The binder, an antibody Fv, covers a patch of strands and loops on a carbohydrate binding domain-containing protein from an unclassified Marinomonas. The patch mixes acidic side chains with tryptophan, valine and small polar residues. All structures here are modeled, so every effect on binding is a prediction rather than a measurement.

Target: MTLLKTLMTTAACTIAISAAQAASVPIENASFEQKWNGWEDTDPSAISGEAYDGSKSAKLEGAGAKAEQVVSVQEDTDYVLTAWVKGKGTIGITAGANTKTADVESSDWQQATVTFNSGSSSSVTIFSAYNGGKGRFDAFSLESK

Starting design: VH: QVQLQQSDAELVKPGASVKISCKASGYTLLNQYIHWAKQKPEQGLEWIGYIIILQGETKYNEKFKGKATLTADKSSSTAYMQLNSLTSEDSAVYFCKRRTLNHWGQGTTLTVSS VL: DIQMTQSPASLSVSVGETVTITCRASENIGKSLAWYQQKQGKSPQLLVYAASNLEDGVPSRFSGSGSGTQYSLKINSLQSEDFGSYYCQHRDSGTSTFGGGTRLEIK

The two are predicted to dock like this:
């Protein structure tokens, strides 16, 4: 009258949780198909008909030019920002006083990547910026790691 | 379906303060820049500044520093502009707007009458 | 600060005429310029952004042009609904500045 119960249950649940859970952060109009909707552009900037994704991209044309959007994030979380860049420019992310950037200079569309931790911040500013030459920016993505 | 709804017209005395509201409807407006502009009768538009509702971050036209104070309430998706030490020069229609959309609030008329 | 000088301050014109309104910036603004139309008692409406791009739904009789410090809004074959006020706006990294406006009146 001894029933032996073997419980072989735990590893599959852990693997599914940890392996699958890069979560996308919503970015309004991430590919500029609705022009500047969701973005605060600082001039000289324009919507370009030359694009990596869709038909439109953000073009930054001179010193001071920037396109930025504030998005909600989880505190103390690692994130990866990516965008496609043609020409010369910078993508970046600011959480409080902390800014991380990646520079690109390429004659073809090249993916730029920035990693950062949100620290005590529950929102961040994602941006593209002019960096000494005209650049086009498209297809922003922000994911937790 | 995004709307910016401003508070009603105000009639106030010189030296008083007033607080004008701009309520944003729609999830994405919390992370948008809400700009404010002043228009005196038969005169042009003047940019006052902006606020980001989600962060509370502001930027001002230097001309309006000390006159205008921009604040926000995230829970109600509302931006506010307080105008201090009112004079007849502050009598105007005040608009809020999103920068990149053709979405202006309906305007709030302020009359400062001695 | 960048100054925007808009001219003329007013125009009296007839339906069917062609109108040109200009804005001059105190320094190079790199096509960072928008045009708005405002009917009396209404909010401004965007016509043109980035100097030359028509906003969706704006009639093709409107066109914007210019670069550097000189910009223009042209209205071909003016219609009765085009009377009102017009403003240029510079959008920049420091401040945003409107031109003084142009009142377009029926002759």
């Amino acid at each position: 009258m001894t029933l032996l119960k073997t419980l072989m249950t735990t590893a599959a649940c852990t693997i599914a949780i940890s392996a699958a859970q890069a979560a996308s952060v919503p970015i309004e109009n991430a590919s500029f198909e609705q022009k500047w909707n969701g973005w605060e552009d600082t001039d000289p900037s324009a919507i370009s008909g030359e694009a990596y994704d869709g038909s439109k991209s953000a073009k930054l044309e001179g010193a001071g030019a920037k396109a930025e959007q504030v998005v909600s994030v989880q505190e103390d979380t690692d994130y990866v920002l990516t965008a496609w860049v043609k020409g010369k420019g910078t993508i970046g992310i600011t959480a409080g006083a902390n800014t991380k950037t990646a520079d690109v200079e390429s004659s073809d569309w090249q993916q730029a990547t920035v990693t950062f931790n949100s620290g005590s911040s529950s929102s961040v500013t994602i941006f593209s910026a002019y960096n000494g030459g005209k650049g086009r920016f498209d297809a922003f993505s922000l994911e937790s790691k | 379906q995004v709307q910016l709804q401003q508070s009603d017209a105000e009639l106030v005395k010189p030296g008083a303060s007033v607080k004008i509201s701009c309520k944003a409807s729609g999830y994405t407006l919390l992370n948008q820049y809400i700009h404010w502009a002043k228009q005196k009768p038969e005169q042009g538009l003047e940019w006052i500044g902006y606020i980001i509702i989600l962060q509370g971050e502001t930027k001002y036209n230097e001309k309006f520093k000390g006159k205008a104070t921009l604040t926000a309430d995230k829970s109600s998706s509302t931006a506010y502009m307080q105008l201090n030490s009112l004079t007849s020069e502050d009598s105007a229609v005040y608009f809020c707007k999103r920068r990149t959309l053709n979405h202006w609030g309906q305007g709030t008329t302020l009359t400062v009458s001695s | 600060d960048i100054q925007m000088t808009q001219s003329p301050a007013s125009l009296s014109v007839s339906v069917g005429e062609t109108v040109t309104i200009t804005c001059r910036a105190s320094e190079n603004i790199g096509k960072s310029l928008a045009w708005y139309q405002q009917k009396q008692g209404k909010s401004p409406q965007l016509l043109v952004y980035a100097a030359s791009n028509l906003e969706d739904g704006v009639p093709s009789r409107f066109s914007g042009s210019g670069s550097g410090t000189q910009y223009s809004l042209k209205i071909n074959s003016l219609q009765s609904e085009d009377f009102g006020s017009y403003y240029c706006q510079h959008r920049d990294s420091g401040t945003s500045t409107f031109g003084g406006g142009t009142r377009l009146e029926i002759k």

Numbering runs sequentially along each chain. Binder residues are always marked heavy or light, and unmarked residues belong to the target. Each variant is built on the template, the best design so far, and compared with it.

The first variant combines heavy R99->S, light N53->Y and light D92->P. Heavy R99, in CDR-H3, forms salt bridges with E40, D41 and D43, while light N53 has no steady contact and light D92 only grazes T42. Computed binding goes up, and all three edits enter the template. Heavy S99 hydrogen bonds to E40, light Y53 rests on A46, and light P92 stays marginal. Light R91 gains a salt bridge with D41, which may offset the loss of the heavy arginine, though no edit can be credited alone.

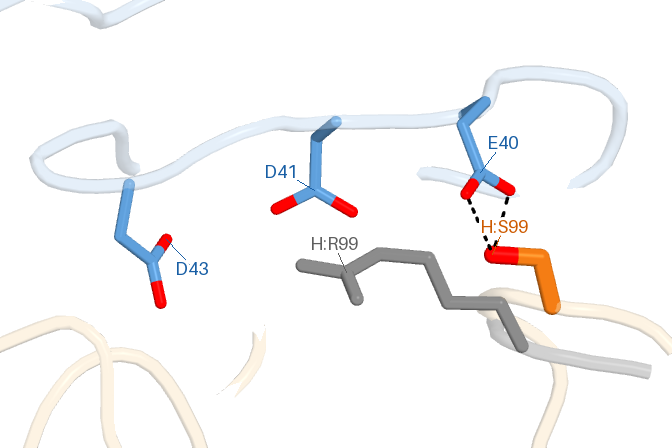
Heavy R99->S beside E40, D41 and D43, with the old side chain gray, the new one orange and target residues blue. Each close-up shows one of several predicted models, with close polar atoms joined by dashes; the text counts only contacts that most of the models share.

Next come heavy Q32->Y, heavy G56->D and heavy S99->Y. Heavy Q32 lies against G38, heavy G56 has no stable partner, and heavy S99 hydrogen bonds to E40. The prediction is about level, so the template stays. Heavy Y32 adds a hydrogen bond to E28, heavy Y99 leans on E40 without the serine's bond, and heavy D56 finds no partner. Neighboring CDR-H3 contacts with N37 and W39 disappear, so gains and losses may cancel.

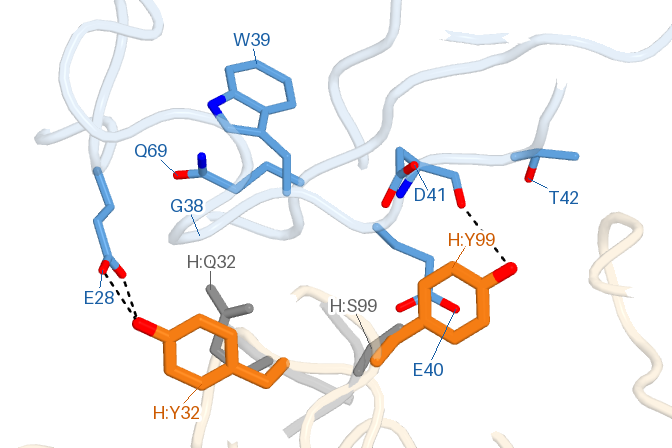
Heavy S99->Y and heavy Q32->Y near E28, G38 and E40.

Heavy N31->L is paired with heavy S99->H. The CDR-H1 asparagine hydrogen bonds to Q69 and the V70 backbone, and the serine to E40. This variant is disfavored by the calculation. Heavy L31 reaches V71, but its side chain cannot hydrogen bond, and heavy H99 only brushes W36, W39 and E40. Giving up polar bonds at both sites is the likely cost.

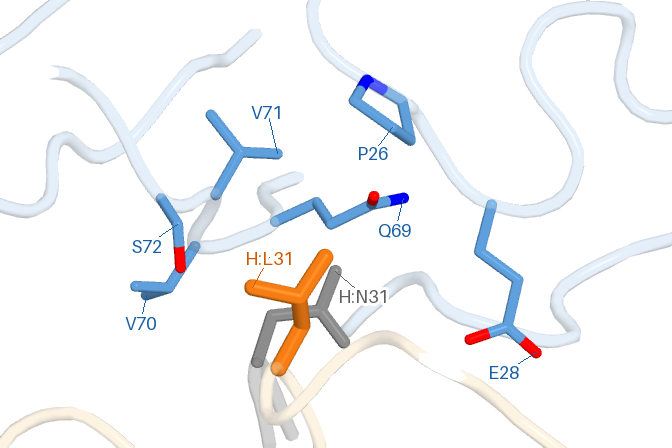
Heavy N31->L near Q69, V70 and V71.

Light Y53->H changes only the CDR-L2 ring that rests on A46. Computed binding is essentially unchanged, and the template keeps tyrosine. The histidine holds the A46 contact and adds a hydrogen bond to E61, which suggests that either polar ring can serve here.

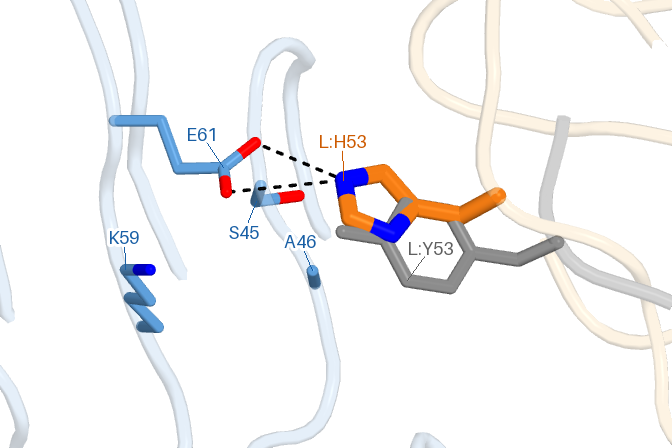
Light Y53->H beside A46 and E61.

Heavy L101->K replaces a CDR-H3 leucine that sits against N37. It comes out ahead in the prediction and is carried forward. The lysine forms a salt bridge with D41, and the hydrogen bond to the W39 backbone passes from heavy T100 to heavy S99. Since this edit stands alone, the gain belongs to it, most likely because a long, flexible cation suits the nearby carboxylate better than a hydrocarbon does.

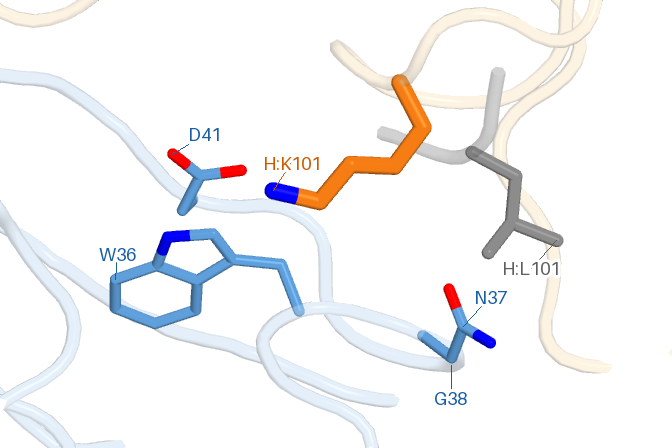
Heavy L101->K near N37 and D41.

Two CDR-H1 edits follow, heavy N31->R and heavy Y33->W. The asparagine contacts Q69 and V70, while the tyrosine lies against E40 and E68 and hydrogen bonds to the latter. The calculation favors the pair, and both join the template. Heavy R31 makes a salt bridge with E28 and a hydrogen bond to the V70 backbone. Heavy W33 spreads across E40, E68, Q69 and V70, and light R91 gains a backbone bond to D43. Charge pairing and broader coverage are both plausible contributors.

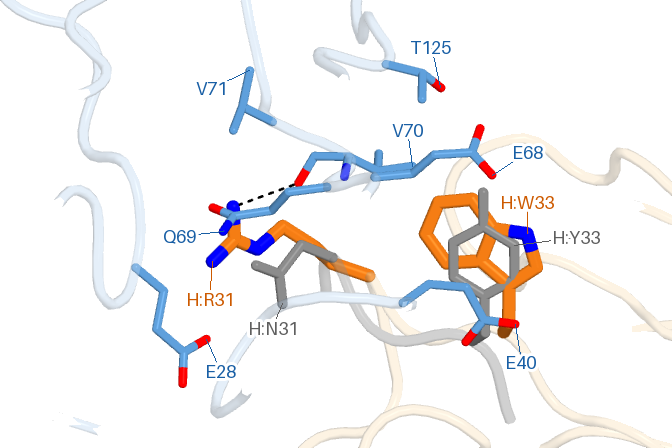
Heavy Y33->W and heavy N31->R with E28, E40, E68, Q69 and V70.

Heavy W33->Y is then combined with heavy S99->G. The tryptophan spans E40 and E68 through V70, whereas the serine by now only skims E40. In the prediction this variant scores below the template. Tyrosine recovers its bond to E68 but gives up Q69 and V70, glycine adds no contact, and light R91 loses its backbone bond to D43. This fits a preference for the wider indole ring, although the glycine may share the blame.

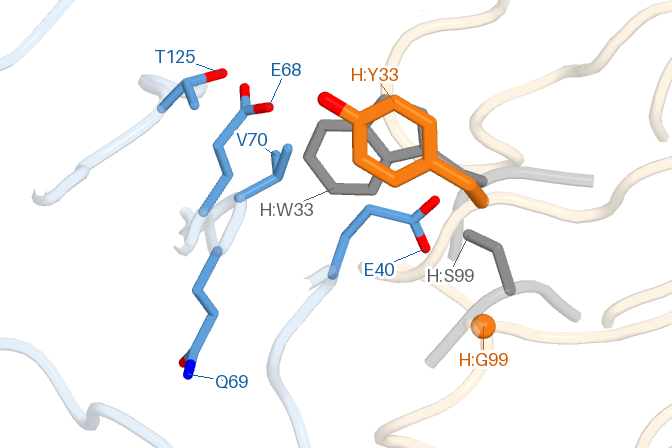
Heavy W33->Y and heavy S99->G beside E40, E68, Q69 and V70.

Another variant makes heavy S99->V, light L33->F and light R91->Q. The serine and leucine have only glancing contacts, with E40 and D43 respectively. Light R91, in CDR-L3, holds D41 and D43 through salt bridges and backbone hydrogen bonds. Computed binding goes down sharply. The neutral glutamine merely brushes D41 through D43, heavy V99 presses on E40, and light F33 stays peripheral. Losing the arginine's network is the likeliest cause, even though heavy K101 picks up a salt bridge with D43.

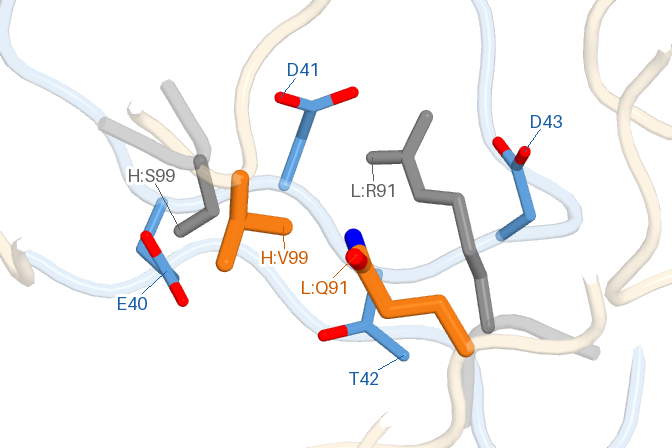
Light R91->Q and heavy S99->V along E40, D41, T42 and D43.

Light S32->Y and light Y53->W enlarge two side chains. The CDR-L1 serine hydrogen bonds to the D43 backbone, and the tyrosine now contacts A46 and hydrogen bonds to E61. The variant comes out behind in the prediction. Light Y32 covers D43 through S45 and bonds to E61, but the serine's backbone bond is gone. Light W53 has no lasting contact, and light A50 loses its hold on D43. The added bulk seems to displace contacts worth more than those it makes.

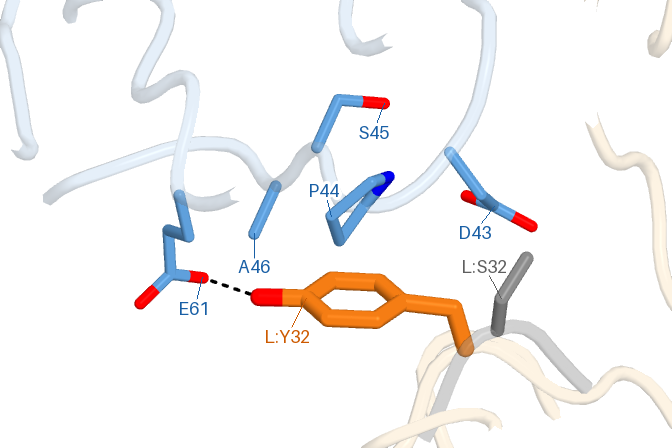
Light S32->Y near D43, P44, S45 and E61, with the old binder laid onto the new pose.

The next edits are heavy W33->Y, heavy S99->T and light K31->G. They replace the ring spanning E40 and E68 through V70, the serine at the edge of E40, and a lysine lying against P44. The calculation strongly disfavors the set. Heavy Y33 retains only E40, heavy T99 also sits against E40, and light G31 scarcely reaches the target. Reduced coverage on both chains probably matters. Both variants with a beta-branched residue at heavy 99 fall far behind in the prediction, but each carries other suspect edits.

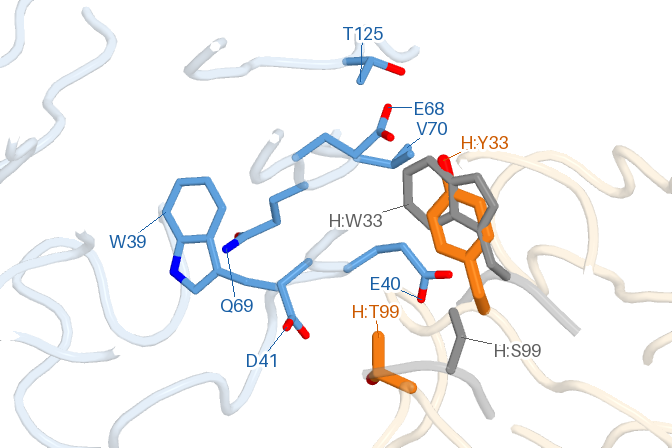
Heavy W33->Y and heavy S99->T near E40, E68, Q69 and V70.

Heavy L54->N comes with light A50->H. The CDR-H2 leucine contacts V70 and S123, and the CDR-L2 alanine nestles against D43 and P44, bonding to D43 through its backbone. Computed binding goes down. The asparagine hydrogen bonds to S123 but leaves V70. The histidine keeps the backbone bond, extends over S45 and A46, and bonds to E61, which light Y53 lets go. One E61 partner thus appears to replace another while a nonpolar contact is lost.

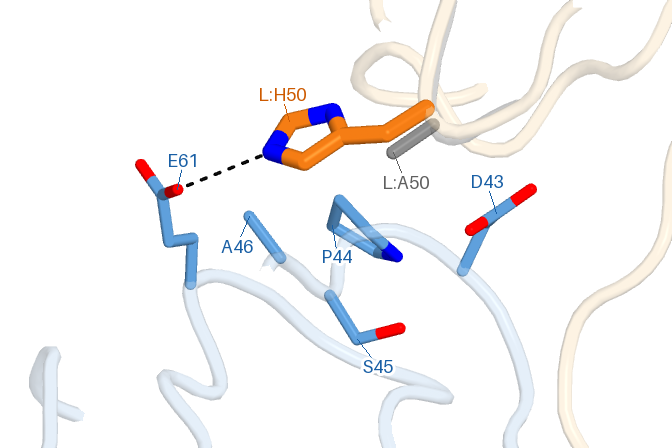
Light A50->H beside D43, P44, S45, A46 and E61.

Heavy L54->I, heavy Q55->L and heavy T100->G are tried together. The leucine and glutamine both touch V70, the glutamine also hydrogen bonds to S123 and T125, and the threonine leans on E40. This variant scores above the template in the prediction and replaces it. Heavy I54 makes only faint contact, heavy L55 keeps V70 without the polar bonds, and heavy G100 forms a backbone-to-backbone hydrogen bond with W39. Heavy Y27, heavy H35 and heavy R98 gain contacts with E28, E40 and N37 respectively. Glycine may let CDR-H3 settle closer, but its share is not isolated.

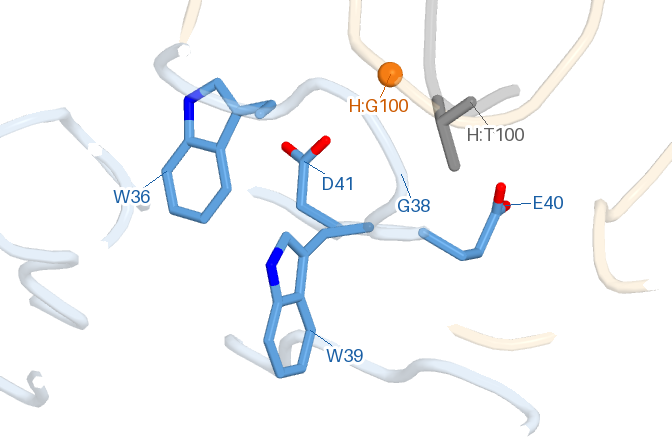
Heavy T100->G near W36, G38, W39 and E40.

Light S32->D and light D56->Y alter a serine bonded to the D43 backbone and an aspartate salt-bridged to K35. The result falls far behind in the prediction. Light D32 puts a negative charge next to D43, while light Y56 touches K35 without pairing with its charge. Light R91 also loses its backbone bond to D43, and heavy K101 its bond to S45. Repulsion and a broken salt bridge probably both contribute.

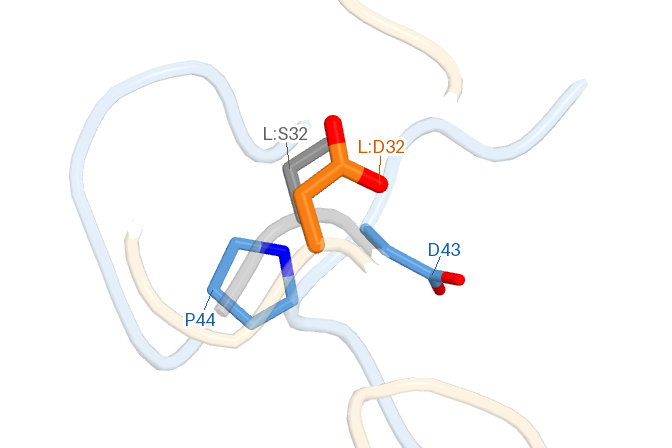
Light S32->D beside D43 and P44.

A further variant combines heavy I54->L, light A50->I and light Y53->W. Heavy I54 grazes V70 and S123, light A50 fits against D43 and P44, and light Y53 engages A46 and E61. It is disfavored by the calculation. The leucine contacts S123, and light I50 reaches S45 but lacks the backbone bond to D43. Light W53 hardly meets E61 and leaves A46. As before, larger CDR-L2 side chains appear to fit this surface poorly.

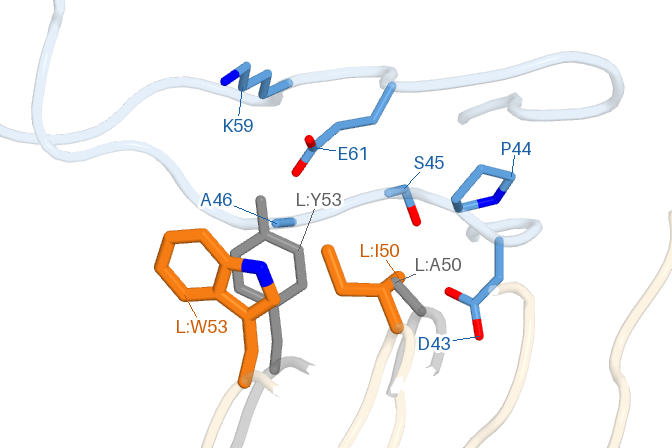
Light A50->I and light Y53->W near D43, P44, A46 and E61.

Heavy I54->G is joined by light K31->N and light L33->D. The isoleucine is only lightly engaged with V70 and S123, the lysine rests on P44, and the leucine skirts D43. Computed binding drops steeply. Glycine loses contact, asparagine still meets P44, and aspartate remains marginal, while heavy G100 loses its bond to W39. These contacts do not explain so large a fall. The light chain does become more negative beside an acidic loop, and charging light 33, usually a buried position, may distort CDR-L1.

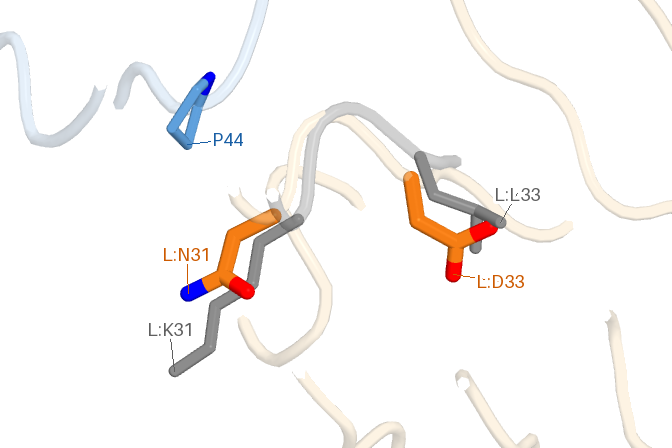
Light K31->N and light L33->D near P44.

Heavy G100->Y, on its own, replaces the glycine whose backbone bonds to W39. The prediction places it far below the template. The tyrosine contacts W36 and hydrogen bonds to N37, but the W39 bond disappears, along with the contacts that heavy Y27, heavy H35 and heavy R98 gained when glycine arrived. A large ring here probably holds the heavy chain out of its closer fit.

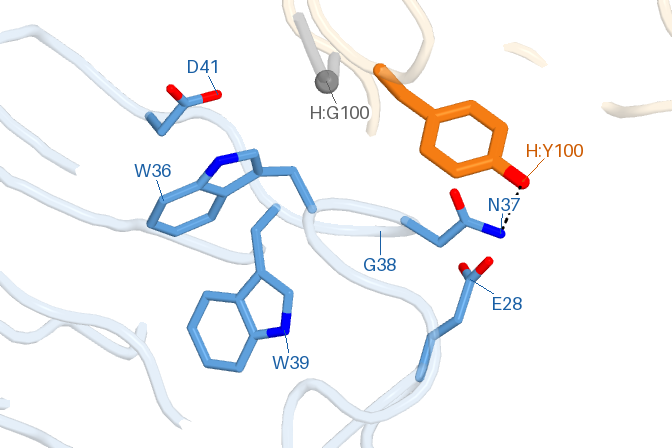
Heavy G100->Y beside W36, N37, G38 and W39.

The best design overall is the template established by heavy L54->I, heavy Q55->L and heavy T100->G. It also carries heavy N31->R, heavy Y33->W, heavy R99->S, heavy L101->K, light N53->Y and light D92->P. Its computed binding is far above that of the start, and its modeled interface is confident.

Final design: VH: QVQLQQSDAELVKPGASVKISCKASGYTLLRQWIHWAKQKPEQGLEWIGYIIIILGETKYNEKFKGKATLTADKSSSTAYMQLNSLTSEDSAVYFCKRSGKNHWGQGTTLTVSS VL: DIQMTQSPASLSVSVGETVTITCRASENIGKSLAWYQQKQGKSPQLLVYAASYLEDGVPSRFSGSGSGTQYSLKINSLQSEDFGSYYCQHRPSGTSTFGGGTRLEIK

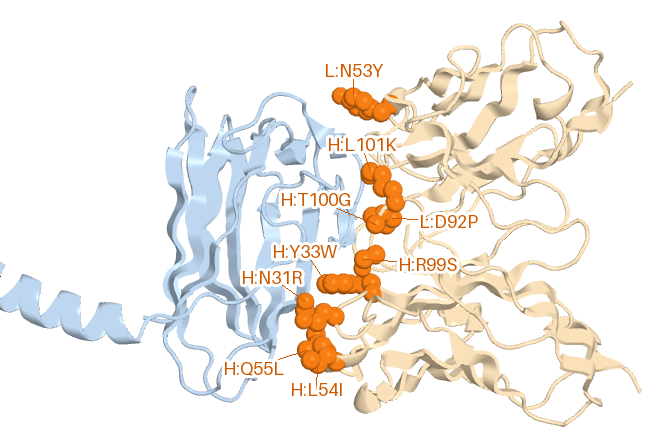
The whole final complex, with the target pale blue, the binder pale orange and side chains that differ from the start as orange spheres.

The predictions favor positive charge placed to reach D41 and D43, supplied by heavy K101 and light R91, and an acid at light 56 opposite K35. Beside W39 and E40 they favor compact residues: glycine at heavy 100 and, less certainly, serine at heavy 99. The E68 to V71 strand is covered by a broad ring at heavy 33, flanked by heavy R31 and heavy L55. Along D43 to A46, the favored arrangement has small residues at light 32 and light 50, lysine at light 31, and tyrosine or histidine at light 53 toward E61.

The predictions argue against a bulky ring at heavy 100, acids near D43, a neutral replacement for light R91, and extra bulk at light 32, light 50 or light 53. The direct evidence is for lysine at heavy 101, glycine over tyrosine at heavy 100, and the two interchangeable rings at light 53. The other preferences are inferred from combined edits.